Replacements in a nanobody against an acyl carrier protein

The target is an acyl carrier protein from Eubacteriales, or possibly one domain of it. Every structure and outcome here is a computed prediction, and none comes from an assay.

Target sequence: MALLQLTCNIYGIRMNTVDERLKTIILSTMRIGIDLEDIEEETDLINDLLFDSIQVLRLISRIEEEFAITIENEDSLVELVQNYGLLKGFIEKTVTGDSRC

Starting nanobody (VHH): QVQLVESGGGLVQAGGSLRLSCAASGFTFSSNVMAWYRQAPGKEREWVAAIGPRLGVTRYADSVKGRFTISRDNAKNTVYLQMNSLKPEDTAVYYCNVRITLGPGRYEHYWGQGTQVTVSA

Backbone model:
Amino acid sequence: MALLQLTCNIYGIRMNTVDERLKTIILSTMRIGIDLEDIEEETDLINDLLFDSIQVLRLISRIEEEFAITIENEDSLVELVQNYGLLKGFIEKTVTGDSRC
Amino acid sequence: QVQLVESGGGLVQAGGSLRLSCAASGFTFSSNVMAWYRQAPGKEREWVAAIGPRLGVTRYADSVKGRFTISRDNAKNTVYLQMNSLKPEDTAVYYCNVRITLGPGRYEHYWGQGTQVTVSA
């Protein structure tokens, strides 16, 4: 297919996954030189990537905007930011009934 | 038993440089966040820099950004603090720190004895 650079589902082409979108948000929130591939399922945003409380708040805000969900009051928020796979799974589960794009 | 031993402190003139070292033992060095803190006379201990275990991500207090560099050598179980463009306000006892996780959101900090850095005007 020759439809280049269209990441939205407007033309029925493959959408960016939650994984790809979430990693992009994480890297845009932090100011260090790592690649998307460096973020793994077990990555701890606090312990491995050294997010501080301001960066966590910014990350949460960007995730809420991107995926049209609410996380801020989630009881397990600390656990979610300390395990990338759990954060991704939470987002995937939460957006299943709310398609965007 | 966790042990952290700092070295490399001393007296230096403003604008000078020093490199601190911290030799670590008694824990899995390559799996833990290492950090430097400092305490000036009559002040609270303050965080200076941290370095993550797996990706080597670094963070710095605003007062030292661009002047200080934290690094680690996992083969030698050693963390370093390269301090350039030193100012009199950098005068403090510098402490090495390891943050060991006890579970989600739960940490325990271990400290060395500290090394004195004195920057004269």
């Amino acid at each position: 297919m020759a439809l280049l650079q269209l990441t939205c589902n407007i033309y029925g082409i493959r959408m960016n996954t939650v994984d790809e979108r979430l990693k992009t948000i994480i890297l845009s929130t932090m100011r260090i030189g790592i690649d998307l591939e460096d973020i793994e399922e077990e990555t701890d945003l606090i312990n491995d990537l050294l997010f501080d409380s301001i960066q966590v708040l910014r990350l949460i805000s960007r995730i809420e905007e991107e995926f049209a969900i609410t996380i801020e009051n989630e009881d397990s928020l600390v656990e979610l930011v300390q395990n990338y796979g759990l954060l991704k799974g939470f987002i995937e589960k939460t957006v299943t009934g709310d398609s965007r794009c | 038993q966790v042990q952290l031993v700092e070295s490399g402190g001393g007296l230096v003139q403003a604008g000078g440089s020093l490199r601190l070292s911290c030799a670590a033992s008694g824990f899995t060095f390559s799996s833990n966040v290492m950090a430097w803190y400092r305490q000036a006379p009559g002040k609270e201990r303050e965080w200076v820099a941290a370095i993550g275990p797996r990706l080597g991500v670094t963070r710095y207090a605003d007062s030292v950004k661009g002047r200080f560099t934290i690094s680690r050598d996992n083969a030698k179980n050693t963390v370093y603090l390269q301090m350039n463009s030193l100012k009199p306000e950098d005068t403090a006892v510098y402490y090495c720190n390891v943050r060991i996780t006890l579970g989600p959101g739960r940490y325990e900090h271990y400290w060395g004895q500290g090394t004195q850095v004195t920057v004269s005007a």

Residues are numbered sequentially along each chain, without an antibody numbering scheme.

The starting design sits against the target's stretch around N47, D48 and L50. In the binder's CDR1, V33 rests on target N47 and L50. In CDR2, R54 forms salt bridges with target E42 and D48, L55 lies against target D38, and V57 meets target I32, L49 and L50. Binder R59 reaches target L50, D52 and Q55. In CDR3, R99 hydrogen-bonds to target N47, while Y107 and the backbone of G105 bond to target Q82.

Each mutant is made from and compared with the parent, meaning the best design so far. Replacements always name binder residues.

Mutant 1. Problem: A50S/R59Y/G105N changes a CDR2 alanine that grazes target L50, the arginine that meets target L50, D52 and Q55, and the CDR3 glycine whose backbone bonds to target Q82. How does it fare? Solution: It is far inferior by the score, and the parent stays. No reliable binding pose emerges. Tyrosine cannot form the salt bridge, and asparagine may constrain a turn that glycine allows, but the three replacements cannot be judged separately.

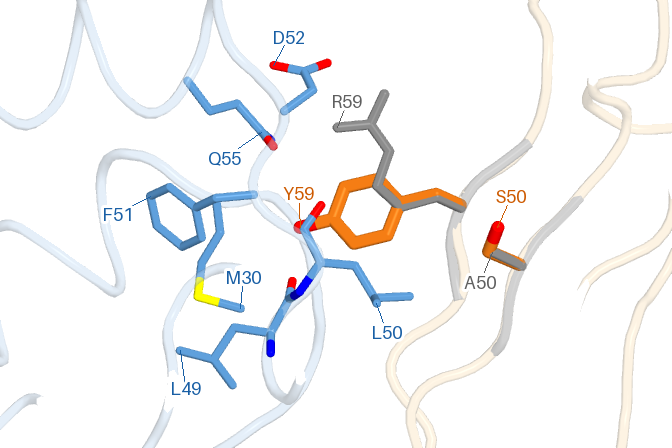
R59Y and A50S, laid onto the parent's pose near target L50, D52 and Q55, with old side chains gray, new ones orange and target residues blue. Each close-up shows one of several predicted models, with close polar atoms joined by dashes; the text goes by what most predictions agree on, which may be fewer bonds.

Mutant 2. Problem: R54Y/R59L replaces both CDR2 arginines, the first paired with target E42 and D48, the second touching target L50, D52 and Q55. What is the effect? Solution: The predicted effect is strongly negative, so neither replacement is kept. The model cannot place this binder with confidence. Removing positive charges that face acidic residues is a plausible cause, though the share of each is unknown.

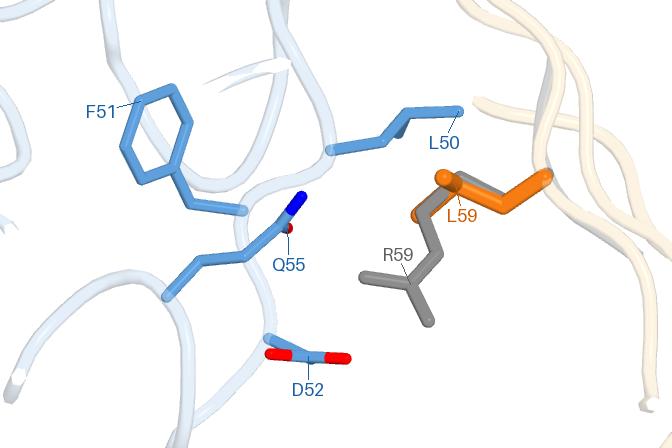
R59L laid onto the parent's pose, with target L50, F51, D52 and Q55.

Mutant 3. Problem: G52A/R59K adds a methyl group to a CDR2 glycine that only brushes target N47, D48 and L50, and shortens the basic side chain facing target L50, D52 and Q55. How does the pair compare? Solution: The calculation favors it, and it becomes the parent. Binder A52 now sits against target D48 and L50. Binder K59 keeps the arginine's contacts and adds a hydrogen bond to the backbone of target L50. The methyl probably fills a small gap while lysine preserves the charge, but either could account for the gain.

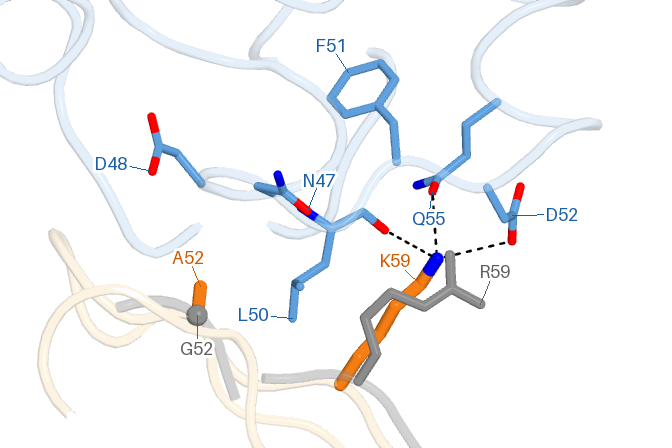
R59K and G52A beside target D48, L50, D52 and Q55.

Mutant 4. Problem: In the new parent, Y107 of CDR3 lies against target N47 and hydrogen-bonds to target N47 and Q82. What does Y107R do? Solution: The mutant is inferior by the score and is set aside. Arginine makes only glancing contact with target I46, N47 and Q82. A long, charged side chain may be costly beside these uncharged residues when it finds no firm partner.

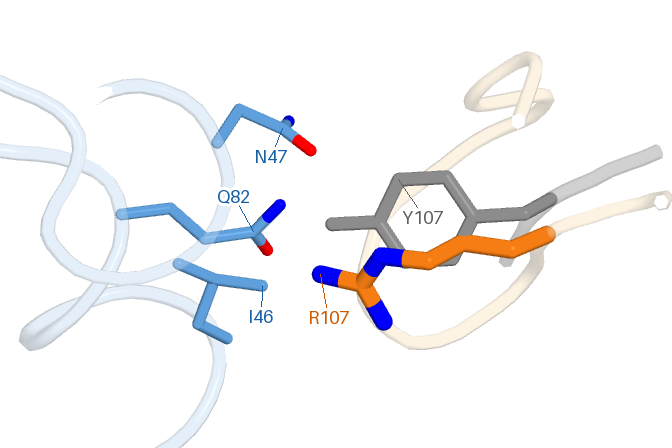
Y107R with target I46, N47 and Q82.

Mutant 5. Problem: R99G removes a CDR3 side chain that hydrogen-bonds to target N47 and to the backbone of target I46. What follows? Solution: The calculation strongly disfavors it, and R99 stays. No dependable pose is found. Since this replacement comes alone, it marks the position as important. Arginine probably anchors CDR3 through those bonds, and glycine may also loosen the loop.

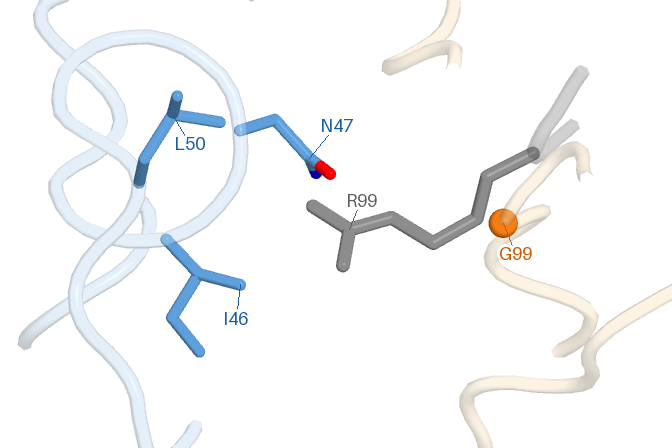
R99G near target I46, N47 and L50.

Mutant 6. Problem: Binder R54 now leans on target D48 and forms a salt bridge with it. How does R54I compare? Solution: It is much inferior by the score and is dropped. The prediction settles on no trustworthy arrangement of the two proteins. Isoleucine offers neither charge nor hydrogen bonds to an acidic patch, which likely explains the loss and fits the result for mutant 2.

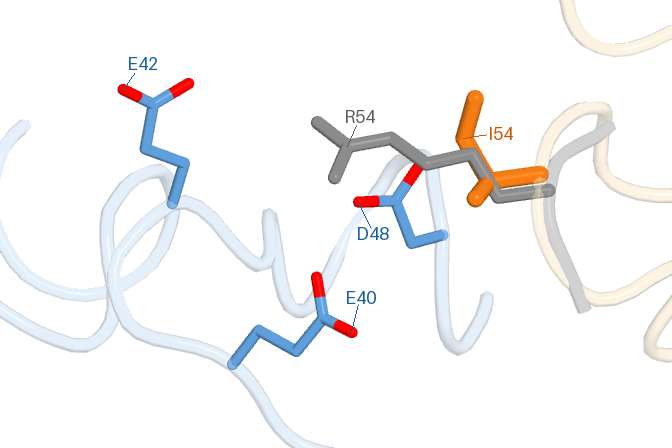
R54I facing target E40, E42 and D48.

Mutant 7. Problem: Y107A removes the ring and hydroxyl with which the binder meets target N47 and Q82. What happens? Solution: The predicted effect is about neutral, and the parent keeps its tyrosine. Alanine has no lasting contact with the target, but binder T101 gains a hydrogen bond to target N47, which may compensate. The tyrosine's bonds appear dispensable, so the loss with Y107R probably reflects something arginine brings.

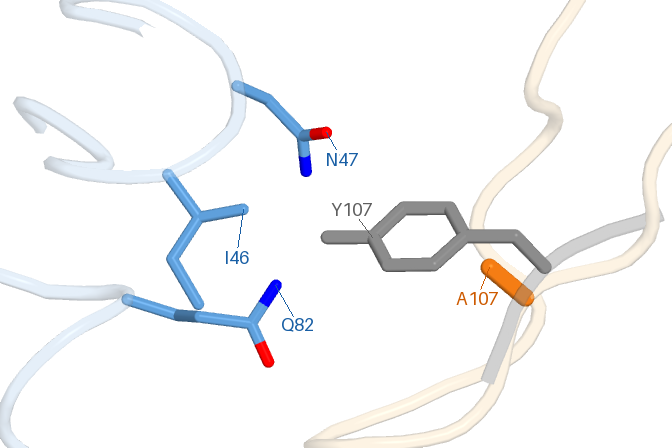
Y107A with target I46, N47 and Q82.

Mutant 8. Problem: K59H/G105R changes the lysine that engages target L50, D52 and Q55, along with the glycine whose backbone bonds to target Q82. What is the result? Solution: The predicted effect is heavily negative, and the parent is unchanged. The complex has no credible pose. Histidine is shorter than lysine and mostly uncharged, while arginine may crowd or reshape the CDR3 turn. Either or both could be responsible.

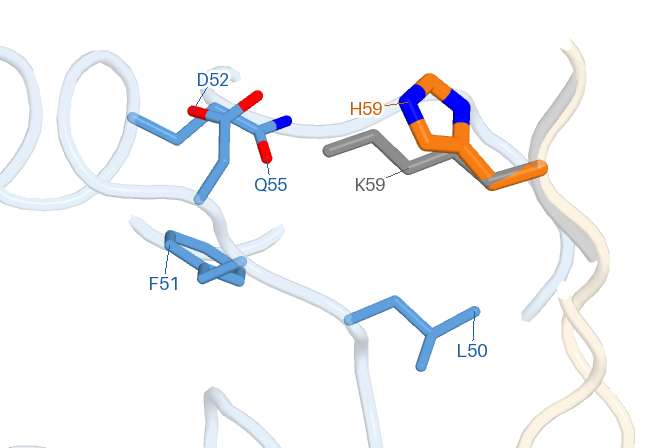
K59H laid onto the parent's pose, beside target L50, D52 and Q55.

Mutant 9. Problem: R54K/L102I/Y107F alters the arginine paired with target D48, a CDR3 leucine with no regular target contact, and the tyrosine bonded to target N47 and Q82. How does this combination fare? Solution: It is superior by the score, and all three replacements carry forward. Binder K54 keeps the packing and salt bridge with target D48, and I102 remains out of contact. Binder F107 gives up the hydrogen bonds and lies against target I46 and N47, while binder T101 bonds to target N47. A retained charge with added nonpolar packing is a reasonable explanation, but no single replacement can take the credit.

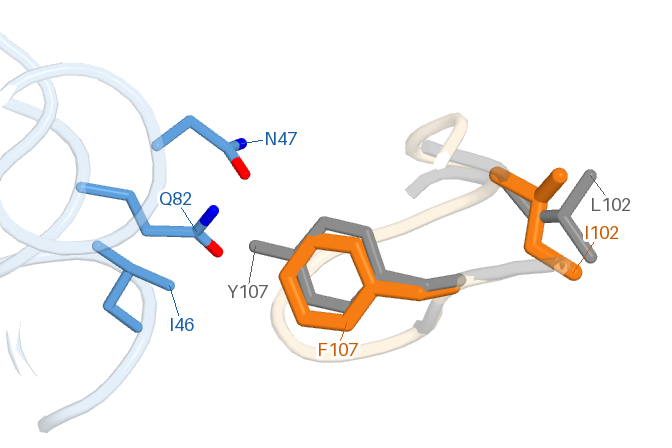
Y107F and L102I, with target I46, N47 and Q82.

Mutant 10. Problem: L55F/F107M enlarges a CDR2 leucine resting on target I34 and D38, and puts a flexible chain in place of the ring on target I46 and N47. What is the effect? Solution: This pair is strongly disfavored by the calculation and is discarded. Binder F55 keeps the leucine's partners and also reaches target L49, whereas M107 only skims target I46, N47 and Q82. Looser packing by methionine or crowding by the new ring could contribute, and this mutant does not separate them.

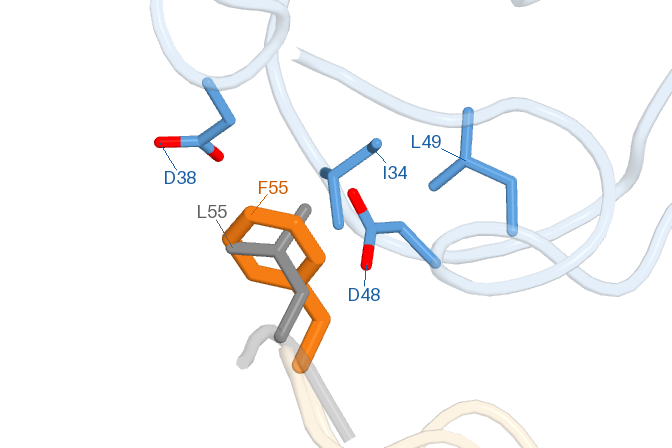
L55F among target I34, D38, D48 and L49.

Mutant 11. Problem: A52G/P53N/R99N changes the alanine against target D48 and L50, the adjoining CDR2 proline that grazes target N47 and D48, and the arginine bonded to target I46 and N47. How does it compare? Solution: By the score it is far inferior, and nothing is kept. No convincing pose is predicted. Given R99G, losing the arginine could be enough, as asparagine has much less reach. The CDR2 replacements may add to the loss.

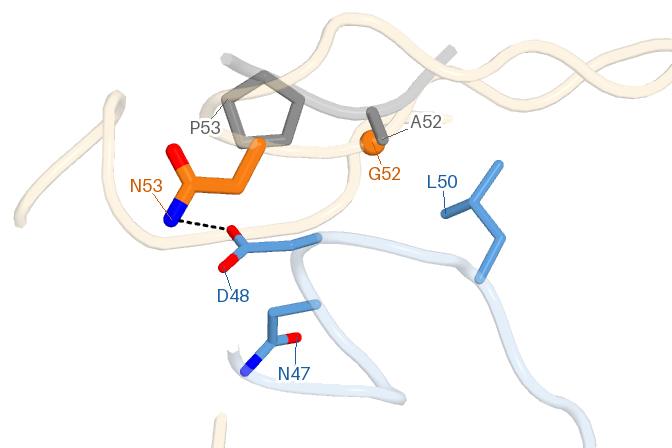
A52G and P53N near target N47, D48 and L50.

Mutant 12. Problem: I51F/P53E/G105T replaces a CDR2 isoleucine in faint contact with target L50, the proline near target N47 and D48, and the glycine bonded to target Q82. What follows? Solution: The predicted effect is very negative, so the parent stands. The binder's placement is left uncertain. Glutamate may repel target D48, phenylalanine may disturb the base of CDR2, and branched threonine may strain the CDR3 turn. None of these ideas is tested alone.

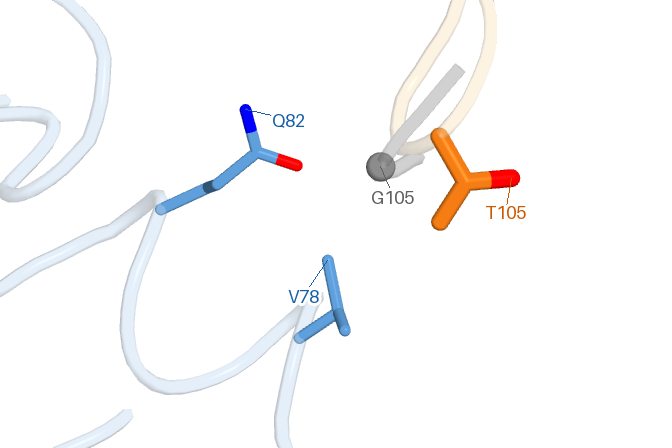
G105T laid onto the parent's pose, with target V78 and Q82.

Mutant 13. Problem: R106L removes a positive charge from a CDR3 position that has no persistent contact with the target. What does it do? Solution: The mutant is about level with the parent by the score and is not adopted. Leucine makes no lasting contact either, which probably explains why the chemistry here matters so little.

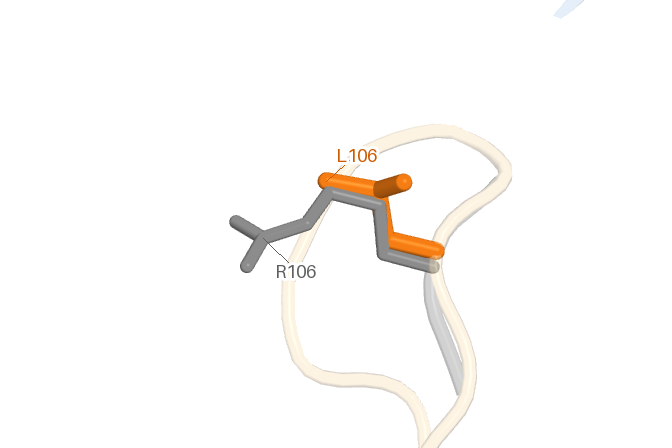
R106L, with no target residue close enough to be drawn.

Mutant 14. Problem: K59R restores the original residue where lysine touches target L50, bonds to its backbone and to target Q55, and pairs with target D52. What is the result? Solution: The calculation has no real preference, and K59 stays. Arginine keeps both kinds of contact with target L50 and adds packing on target M30, but loses target D52 and Q55. The new packing may offset those losses. This tie hints that G52A supplied the gain in mutant 3, although the parent has changed since then.

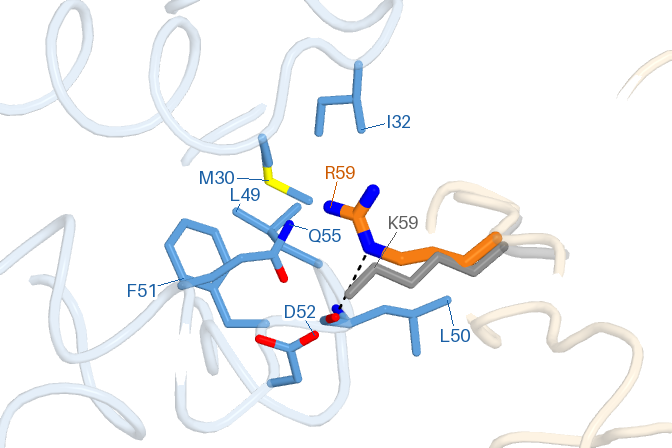
K59R with target M30, L50, D52 and Q55.

Mutant 15. Problem: L55F now comes alone, replacing the leucine against target I34 and D38. How does it fare? Solution: Its predicted effect is negative, and L55 is retained. Phenylalanine again touches target I34, D38 and L49, so the extra contact brings no net benefit. The rigid ring may fit less comfortably than leucine. The loss is smaller than in mutant 10, suggesting that F107M added a cost there.

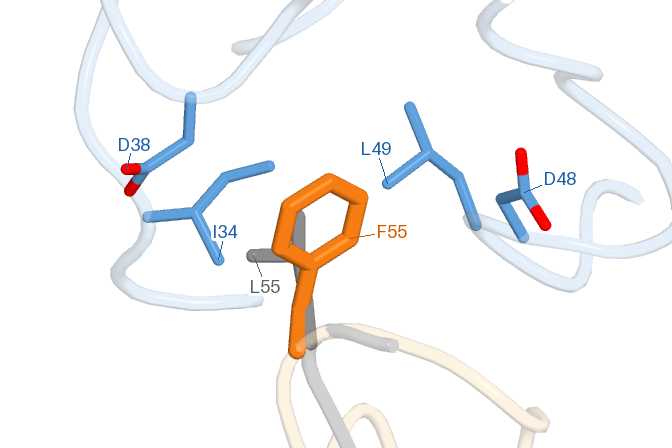
L55F beside target I34, D38 and L49.

Mutant 16. Problem: K59Q puts a neutral amide in place of the lysine that meets target L50, D52 and Q55. What happens? Solution: The calculation disfavors it, and lysine remains. Glutamine still touches target L50 and bonds to its backbone, but loses target D52 and Q55. Arginine loses those too without a penalty, so the salt bridge alone is not the explanation. Glutamine probably falls short because it has neither a positive charge nor arginine's packing on target M30.

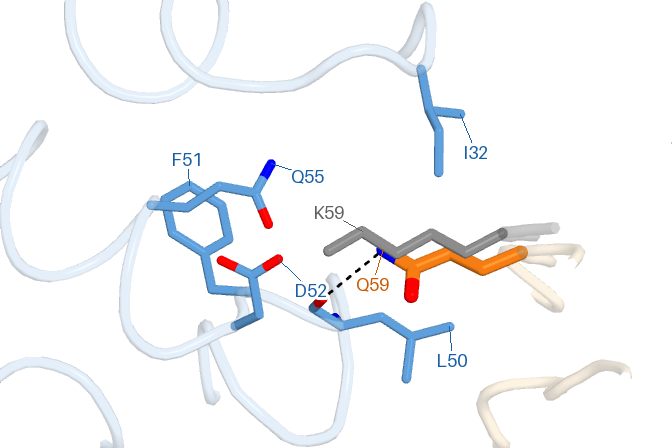
K59Q with target L50, D52 and Q55.

Mutant 17. Problem: P53L replaces the CDR2 proline that lightly touches target N47 and D48. What is the effect? Solution: The mutant is superior by the score and becomes the parent. Leucine itself has no stable target contact, but its surroundings shift. Binder S31 gains a hydrogen bond to target D48, and binder K54 moves its salt bridge from target D48 to E42. Binder L55 loses its packing on target D38, and binder F107 its packing on target I46. Removing proline may let CDR2 settle differently, though these mixed changes do not clearly explain the gain.

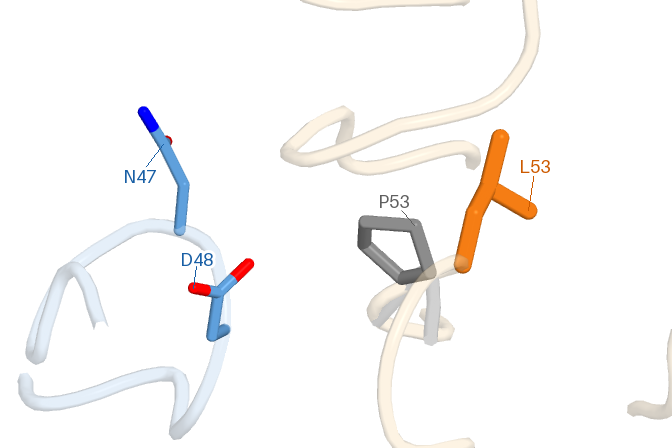
P53L near target N47 and D48.

The best design overall is mutant 17, which carries G52A/P53L/R54K/R59K/L102I/Y107F relative to the start. It is far superior to the starting design by the score, and its predicted interface is of moderate confidence.

Final sequence: QVQLVESGGGLVQAGGSLRLSCAASGFTFSSNVMAWYRQAPGKEREWVAAIALKLGVTKYADSVKGRFTISRDNAKNTVYLQMNSLKPEDTAVYYCNVRITIGPGRFEHYWGQGTQVTVSA

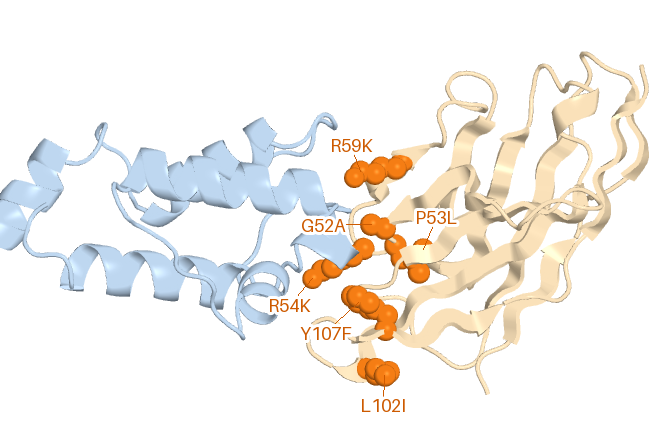
The whole final complex, with the target pale blue, the binder pale orange and the side chains that differ from the start as orange spheres.

The predictions favor a binder that surrounds target N47, D48 and L50. Small to medium nonpolar side chains supply the packing: binder V33 on target N47 and L50, A52 on target D48 and L50, and V57 on target M30, L49 and L50. Hydrogen bonds run from binder R99 and T101 to target N47, and from binder S31 to target D48. Of these binder residues, only R99 is tested alone, and the calculation strongly favors keeping it.

Long, positive side chains are favored at binder position 54, facing target E42 and D48, and at 59, near target L50 and D52. Lysine or arginine serves at either. At the CDR3 tip, binder P104 rests on target E79 and the backbone of G105 bonds to target Q82. Keeping that glycine is prudent, although its replacements all come with other changes. Leucine is favored over proline at binder position 53, probably for indirect reasons, while 106 accepts leucine and 107 accepts alanine with little effect.

The predictions argue against removing the positive charge at binder positions 54, 59 or 99, against phenylalanine at 55, and against arginine, and probably methionine, at 107.